# Tuning a minibinder against a DOMON-like domain

The target is a DOMON-like domain-containing protein from a Deltaproteobacteria bacterium: MITMTPSTPCTAVLTRHPGTYSQAVQGIEARVRWTEDGALALAYTLDGDLTRLQIPPPRPPRRADRLWQHTCFEAFIAVKGNSEYYEFNFAPSGEWAAYAFRRYRDGAPLVDEELAPRISVRNAENRLELNAIIRFDRLPALQPAAPLRLALSAVIEEDGGMLSYWALTHPPGTPDFHHPDAFALEIKTRDVVAVNNPT

The starting binder has 83 residues: MIRADVYEYDPEDDDDEDWEDMGYIEIEDDGSYTLHESEDYEPNDGEYVLDKASYEDEDGEKWDKYMTIEDDEDFEEFVDNLK

Modelled complex:
């Protein structure tokens, strides 16, 4: 279990699902922090040979479905103990998607454009960085100030169309980013006093 | 000091995936910056745009950075994150 406090960013390594292969990706890290105005900031860093990856080119931001068929980064957000959760997908193009689930894989797209995360992307020869800021004011299942559980993941497409799946943890079996055990990052409440959580 | 070449995506160009030259920025050590607009650049009025910066960091690594800009605060954030 990985725990984040409001004043300290959390860095975690995404591990490749053992049933998938990658020759081009050396590693993927994710960082999570609260912004000063109470939004969630996510940063994904991919180290690898970008010339061997299929990276969607930059485009004007818009909502698009099925981004996971190509290279994309993902965040799943739930209140600790609840079956409801949201999924956000962030493509290197700047395209995004959001989905609301009542429980495991039982959900639907959120088409509200006001949910658009703020995405910035930069790349160098062997590194891709994607930053996304998610505001919570239109996510009613997250409105109570309560501890959150996150699953962080990525789908990486290489030349030839092969996909590898990366996540904080992989439950047994085929890749399943929605699995309850994949929500391995706990985020304490934003109130620093409440973060010392006397249990 | 960092110098970054800046570009803007043309949202109305049906056949052009290219970036329109916006000019360059110079970022001082104290974080202040100056935008030197290209002579041919016509800024979009009242719309958000996708901007690109190409630059070399202090370690000599070359970057391309992309961000959607809706207002001056977004552009200041865009510049701040080039370091």

The site combines the target's strand residues R118 to A124 and their neighbors with a proline-rich loop, P57 to R62. The binder's fifth strand pairs with target V121 and N123, and its helix approaches target R118. All structures and outcomes here are computed predictions, with nothing measured at the bench. Each variant is compared with the template, the best design so far. Swaps always refer to the binder.

## The helix and the fourth and fifth strands

What does N81L do in the helix? The variant ranks far lower. N81 has no stable contact with the target, and the leucine variant cannot be placed reliably, so the contacts offer no explanation.

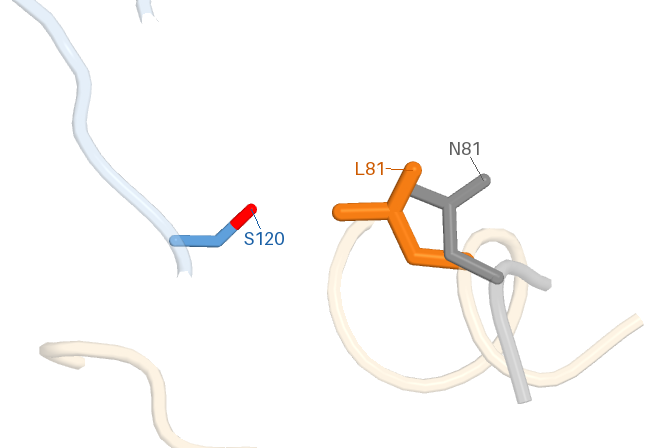
N81L near target S120, with the old side chain gray, the new one orange and target residues blue. These views use one predicted model apiece and draw its polar contacts as dashes; the text counts only contacts that most of the models share.

How do L50A, Y66E and L82Y fare together? They are predicted to weaken binding greatly, and the binder's position becomes uncertain. In the template, strand residues L50 and Y66 both rest against target P58, while helix residue L82 makes no lasting contact. Losing nonpolar cover for the proline may contribute.

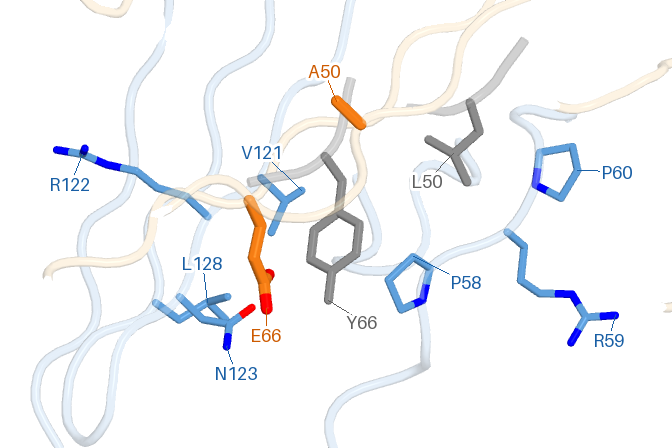
Y66E and L50A laid onto the earlier pose, with target P58, R59 and V121.

What about W63Y, D64S and D74E? Predicted affinity decreases sharply, with no dependable pose. Each replaces a contact residue: W63 lies across target R122, N123, A124, R127 and E129, D64 pairs its backbone with N123, and helix residue D74 forms a salt bridge with R118. Their effects cannot be separated here.

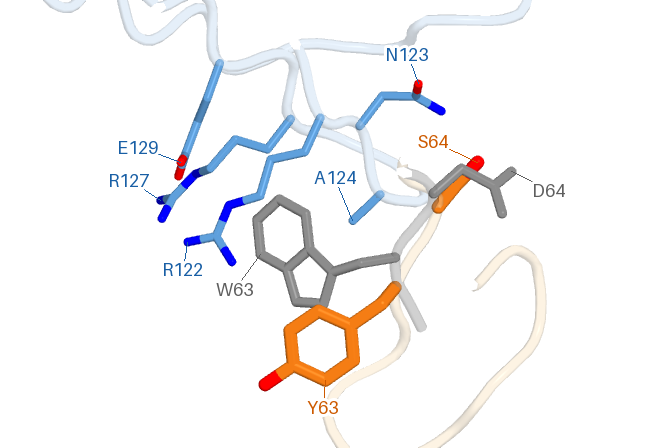
W63Y and D64S laid onto the earlier pose, with target R122 to A124, R127 and E129.

What happens with Y55E and D64Q? This pair is far inferior by the score and yields no trustworthy arrangement. Y55, on the fourth strand, hydrogen-bonds to target R122. Glutamate could attract arginine but lacks tyrosine's ring and reach; the swap beside target N123 could also be responsible.

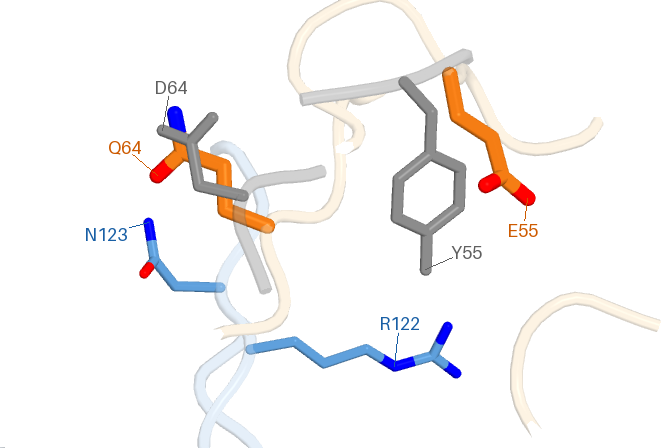
D64Q and Y55E laid onto the earlier pose, with target R122 and N123.

How does K65A, on the fifth strand, compare? It is predicted to strengthen binding and becomes the template. Alanine touches target R122 as lysine did, and binder Y66 gains packing against V121. Removing a long, positive side chain beside an arginine plausibly eases repulsion and crowding.

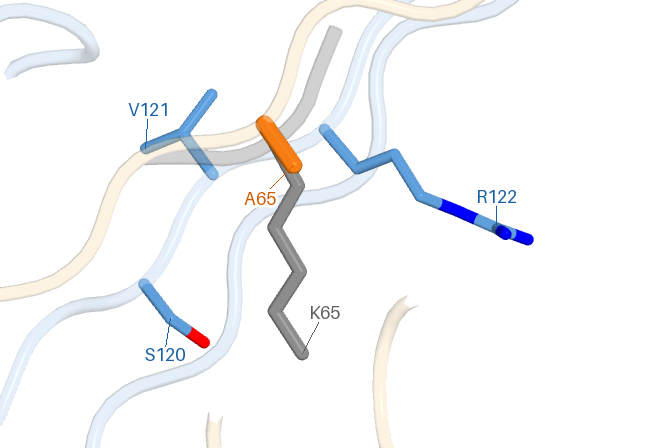
K65A beside target S120, V121 and R122.

What does W63Y do alone? It is predicted to destabilize the complex severely, leaving the pose unresolved. Tryptophan's double ring spreads over the target patch around R122 and R127, and tyrosine probably covers too little of it. This swap may be enough to explain the earlier triple containing it.

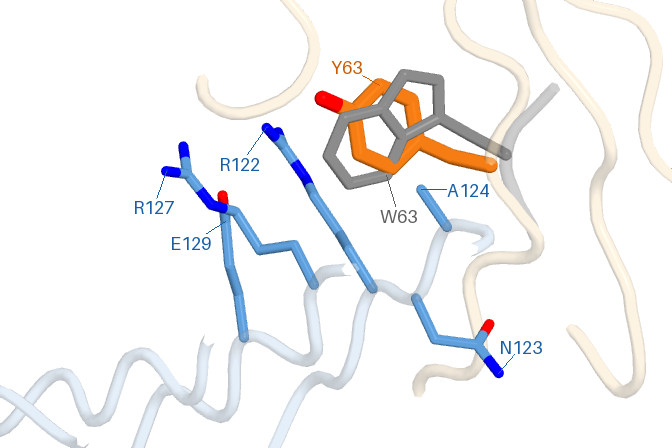
W63Y beside target R122 to A124, R127 and E129.

Where do Y55F, Y66K and L82V rank? They rank far lower, without a settled binding position. F55 lacks the hydroxyl for bonding to target R122, and K66 lacks the ring that lay against P58 and V121. L82 only grazes R122, making the tyrosine swaps the likelier causes.

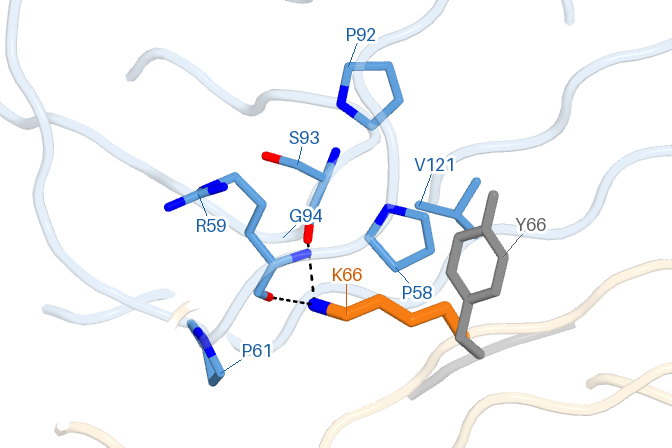
Y66K with target residues including P58, R59, P61 and V121.

What follows from M67K with N81L? Predicted affinity increases, and both swaps enter the template. L81 packs against target S120 and hydrogen-bonds through its backbone to R122, where asparagine only skimmed both. K67 retains methionine's contact with S120, despite bringing positive charge near R118. N81L ranked far lower alone, so its effect seems to depend on the residues at 65 or 67.

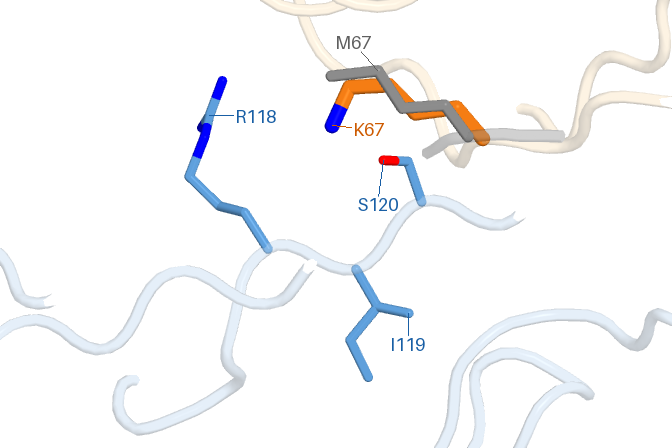
M67K beside target R118, I119 and S120.

How do D16N, D64S and L81Y perform? The variant is inferior by the score. Y81 reaches further than leucine, adding target V121 and N131, but binder K67 loses its packing on S120. S64 preserves the backbone bond to N123, while loop residue 16 loses a faint contact with R59. A broader footprint at 81 brings no net gain here.

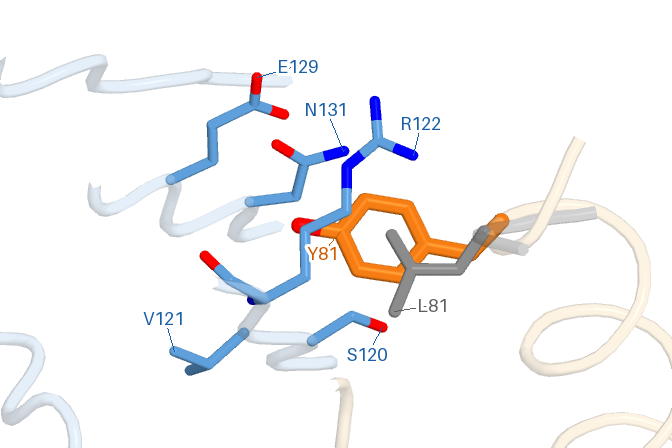
L81Y among target S120, V121, R122, E129 and N131.

## Around target R118 and the proline-rich loop

What comes of Y66Q and E77F? They are predicted to weaken binding. In the helix, F77 trades a salt bridge with target R118 for broad packing that extends to I133. Q66 keeps the strand pairing but leaves P58, and binder Y9, W19 and L50 also lose contacts with that loop. Those losses may outweigh the new packing.

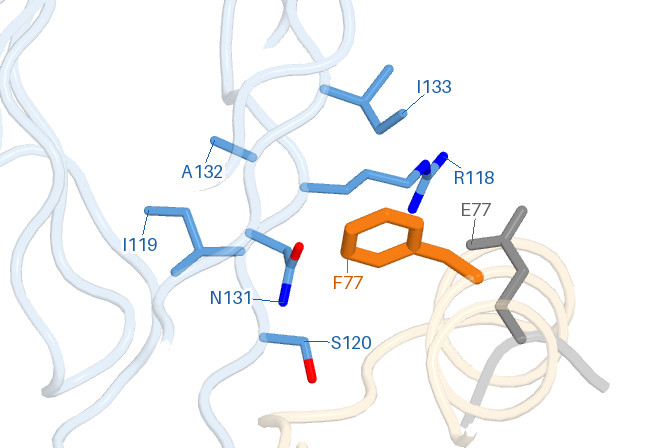
E77F against target R118 to S120 and N131 to I133.

And T68Y with E73D? This variant ranks lower. T68 touches target P61; tyrosine covers R59 to P61 and hydrogen-bonds to R59's backbone. However, binder Y9, W19 and L50 lose loop contacts, possibly displaced by the ring. In the helix, the shorter D73 gives up a marginal contact with R118.

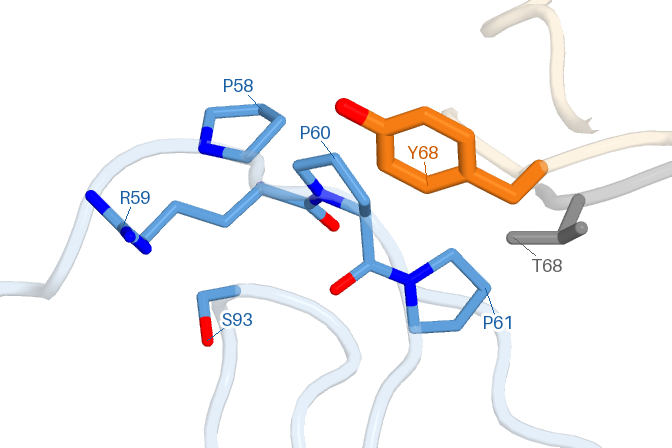
T68Y beside target P58 to P61 and S93.

What is the effect of Y9F, D14Y and E77I? The variant is superior by the score and takes over as the template. I77 replaces the salt bridge with packing on target R118 and I133, while binder D71 gains a bridge to R118. Y14, in a binder loop, meets P58 as binder W19 leaves it, and binder E12 takes over P60 from residue 9. The new nonpolar contacts plausibly help, though no swap is isolated.

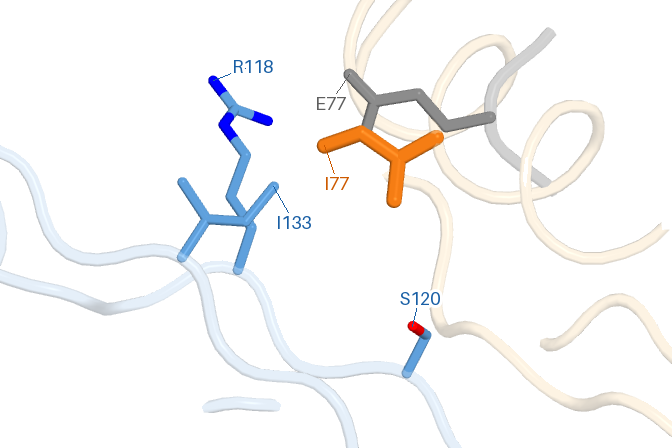
E77I beside target R118, S120 and I133.

## The fifth strand and the binder's loops

What does A65Y change? Predicted affinity decreases steeply. Alanine only brushes the target strand, whereas tyrosine presses on S120 and R122. The binder shifts, and its E12, Y14 and Y48 lose contacts with target P58 or P60. Together with K65A, this suggests that position 65 suits a small side chain.

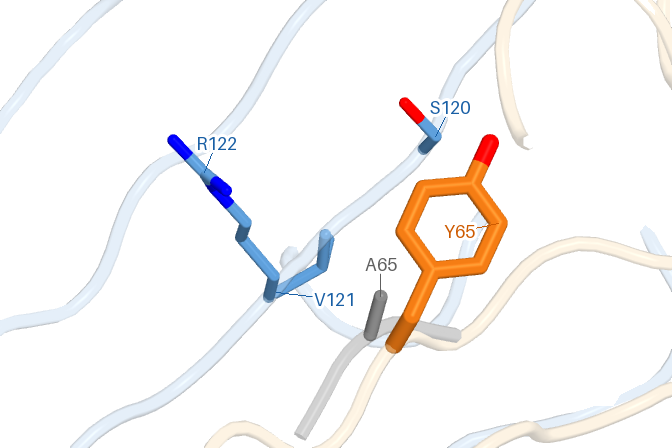
A65Y beside target S120, V121 and R122.

How do P11D and T68S compare? They rank about level with the template, which stays. Serine keeps threonine's contact with target P61, so the methyl group appears dispensable. Loop residue 11 loses only a glancing contact with P58 to P60.

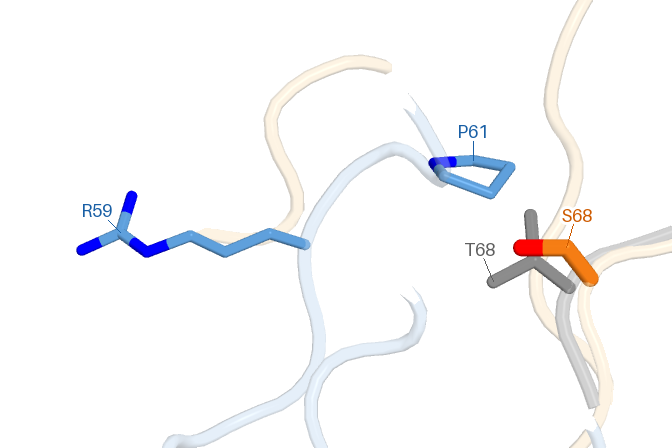
T68S near target R59 and P61.

What results from L50I and K62Y? The pair is predicted to destabilize the complex substantially. I50 loses leucine's contact with target P58, while Y62, like lysine, hardly reaches the target. The pose moves and the loop contacts rearrange. Isoleucine's branching close to the backbone may fit poorly, but either swap could drive the shift.

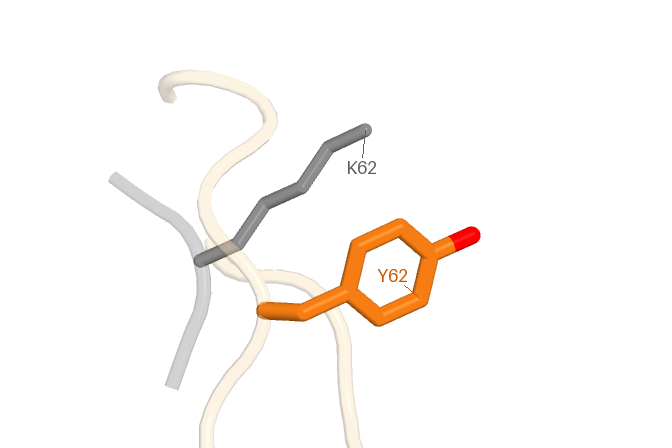
K62Y, with no target residue close enough to draw.

What about P11D and D51F? Predicted affinity is essentially unchanged, and neither swap is kept. D11 forms a salt bridge with target R62 and binder F9 gains loop contacts, but binder E12 and Y14 lose theirs, perhaps an even trade. Strand position 51 stays clear of the target.

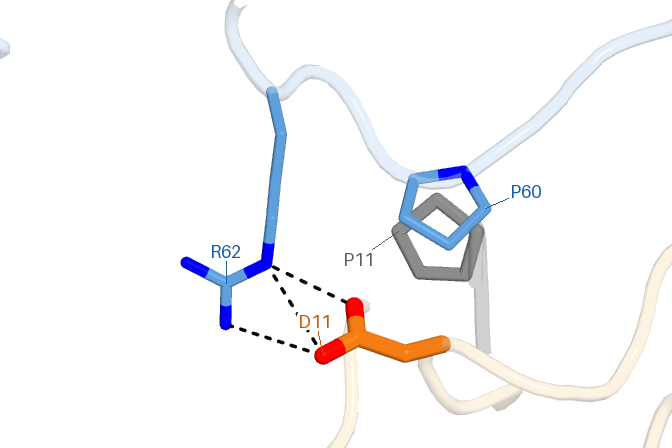
P11D near target P60 and R62, with the old binder laid onto the new pose.

How does P11D fare with L50F and K83L? The combination is inferior by the score. F50 loses leucine's contact with target P58, and binder K67 loses a hydrogen bond to I119's backbone. Neither D11 nor the terminal L83 engages the target. Poor fit at 50 is one possible cause.

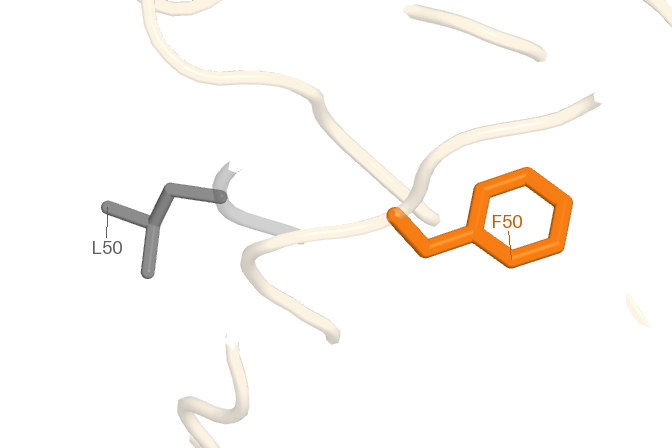
L50F, with the old binder laid onto the new pose and no target residue close enough to draw.

And P11D with D72E and K83L? These swaps are predicted to weaken binding. None of the new residues holds a contact with the target, and binder E12 comes away from P60. The contacts explain little of the drop.

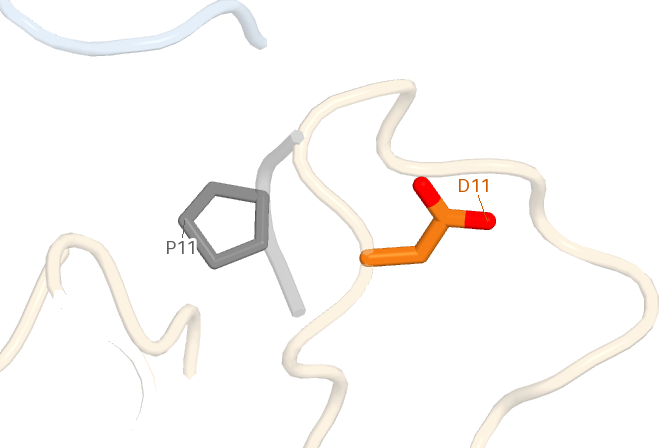
P11D, with the old binder laid onto the new pose and no target residue close enough to draw.

## What the target wants from a binder

The best design carries Y9F, D14Y, K65A, M67K, E77I and N81L, and ranks far above the start with a confidently predicted interface: MIRADVYEFDPEDYDDEDWEDMGYIEIEDDGSYTLHESEDYEPNDGEYVLDKASYEDEDGEKWDAYKTIEDDEDFEIFVDLLK

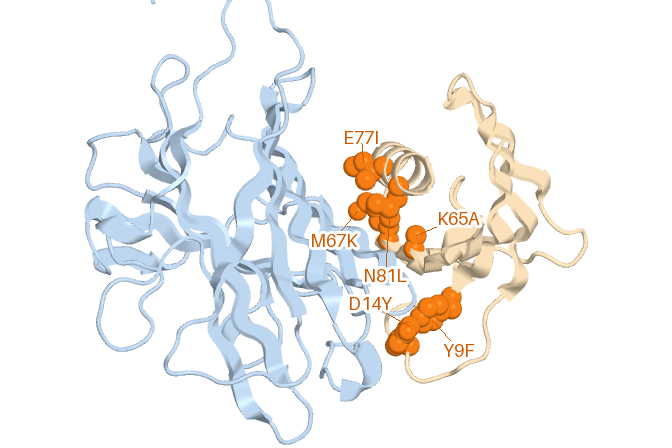
The whole complex, with the target pale blue, the binder pale orange and side chains that differ from the start as orange spheres.

The predictions favor a binder strand whose backbone, at 64 and 66, pairs with target N123 and V121. Single swaps give the clearest guidance: tryptophan at 63 to cover the patch around target R122, and alanine at 65 in preference to lysine or tyrosine.

The remaining evidence comes mostly from combined swaps. It favors keeping Y55 for its hydrogen bond to target R122, along with Y66. Target R118 is met by acidic binder residues at 71, 73 and 74, with aliphatic I77 and L81 packing nearby, the latter alongside A65 and K67. The proline-rich loop suits ring or nonpolar contacts from binder Y14, Y48 and L50, plus a small residue at 68.

The predictions argue against shrinking W63, placing bulk or positive charge at 65, and adding large rings whose new contacts come at the expense of the binder's hold on that loop.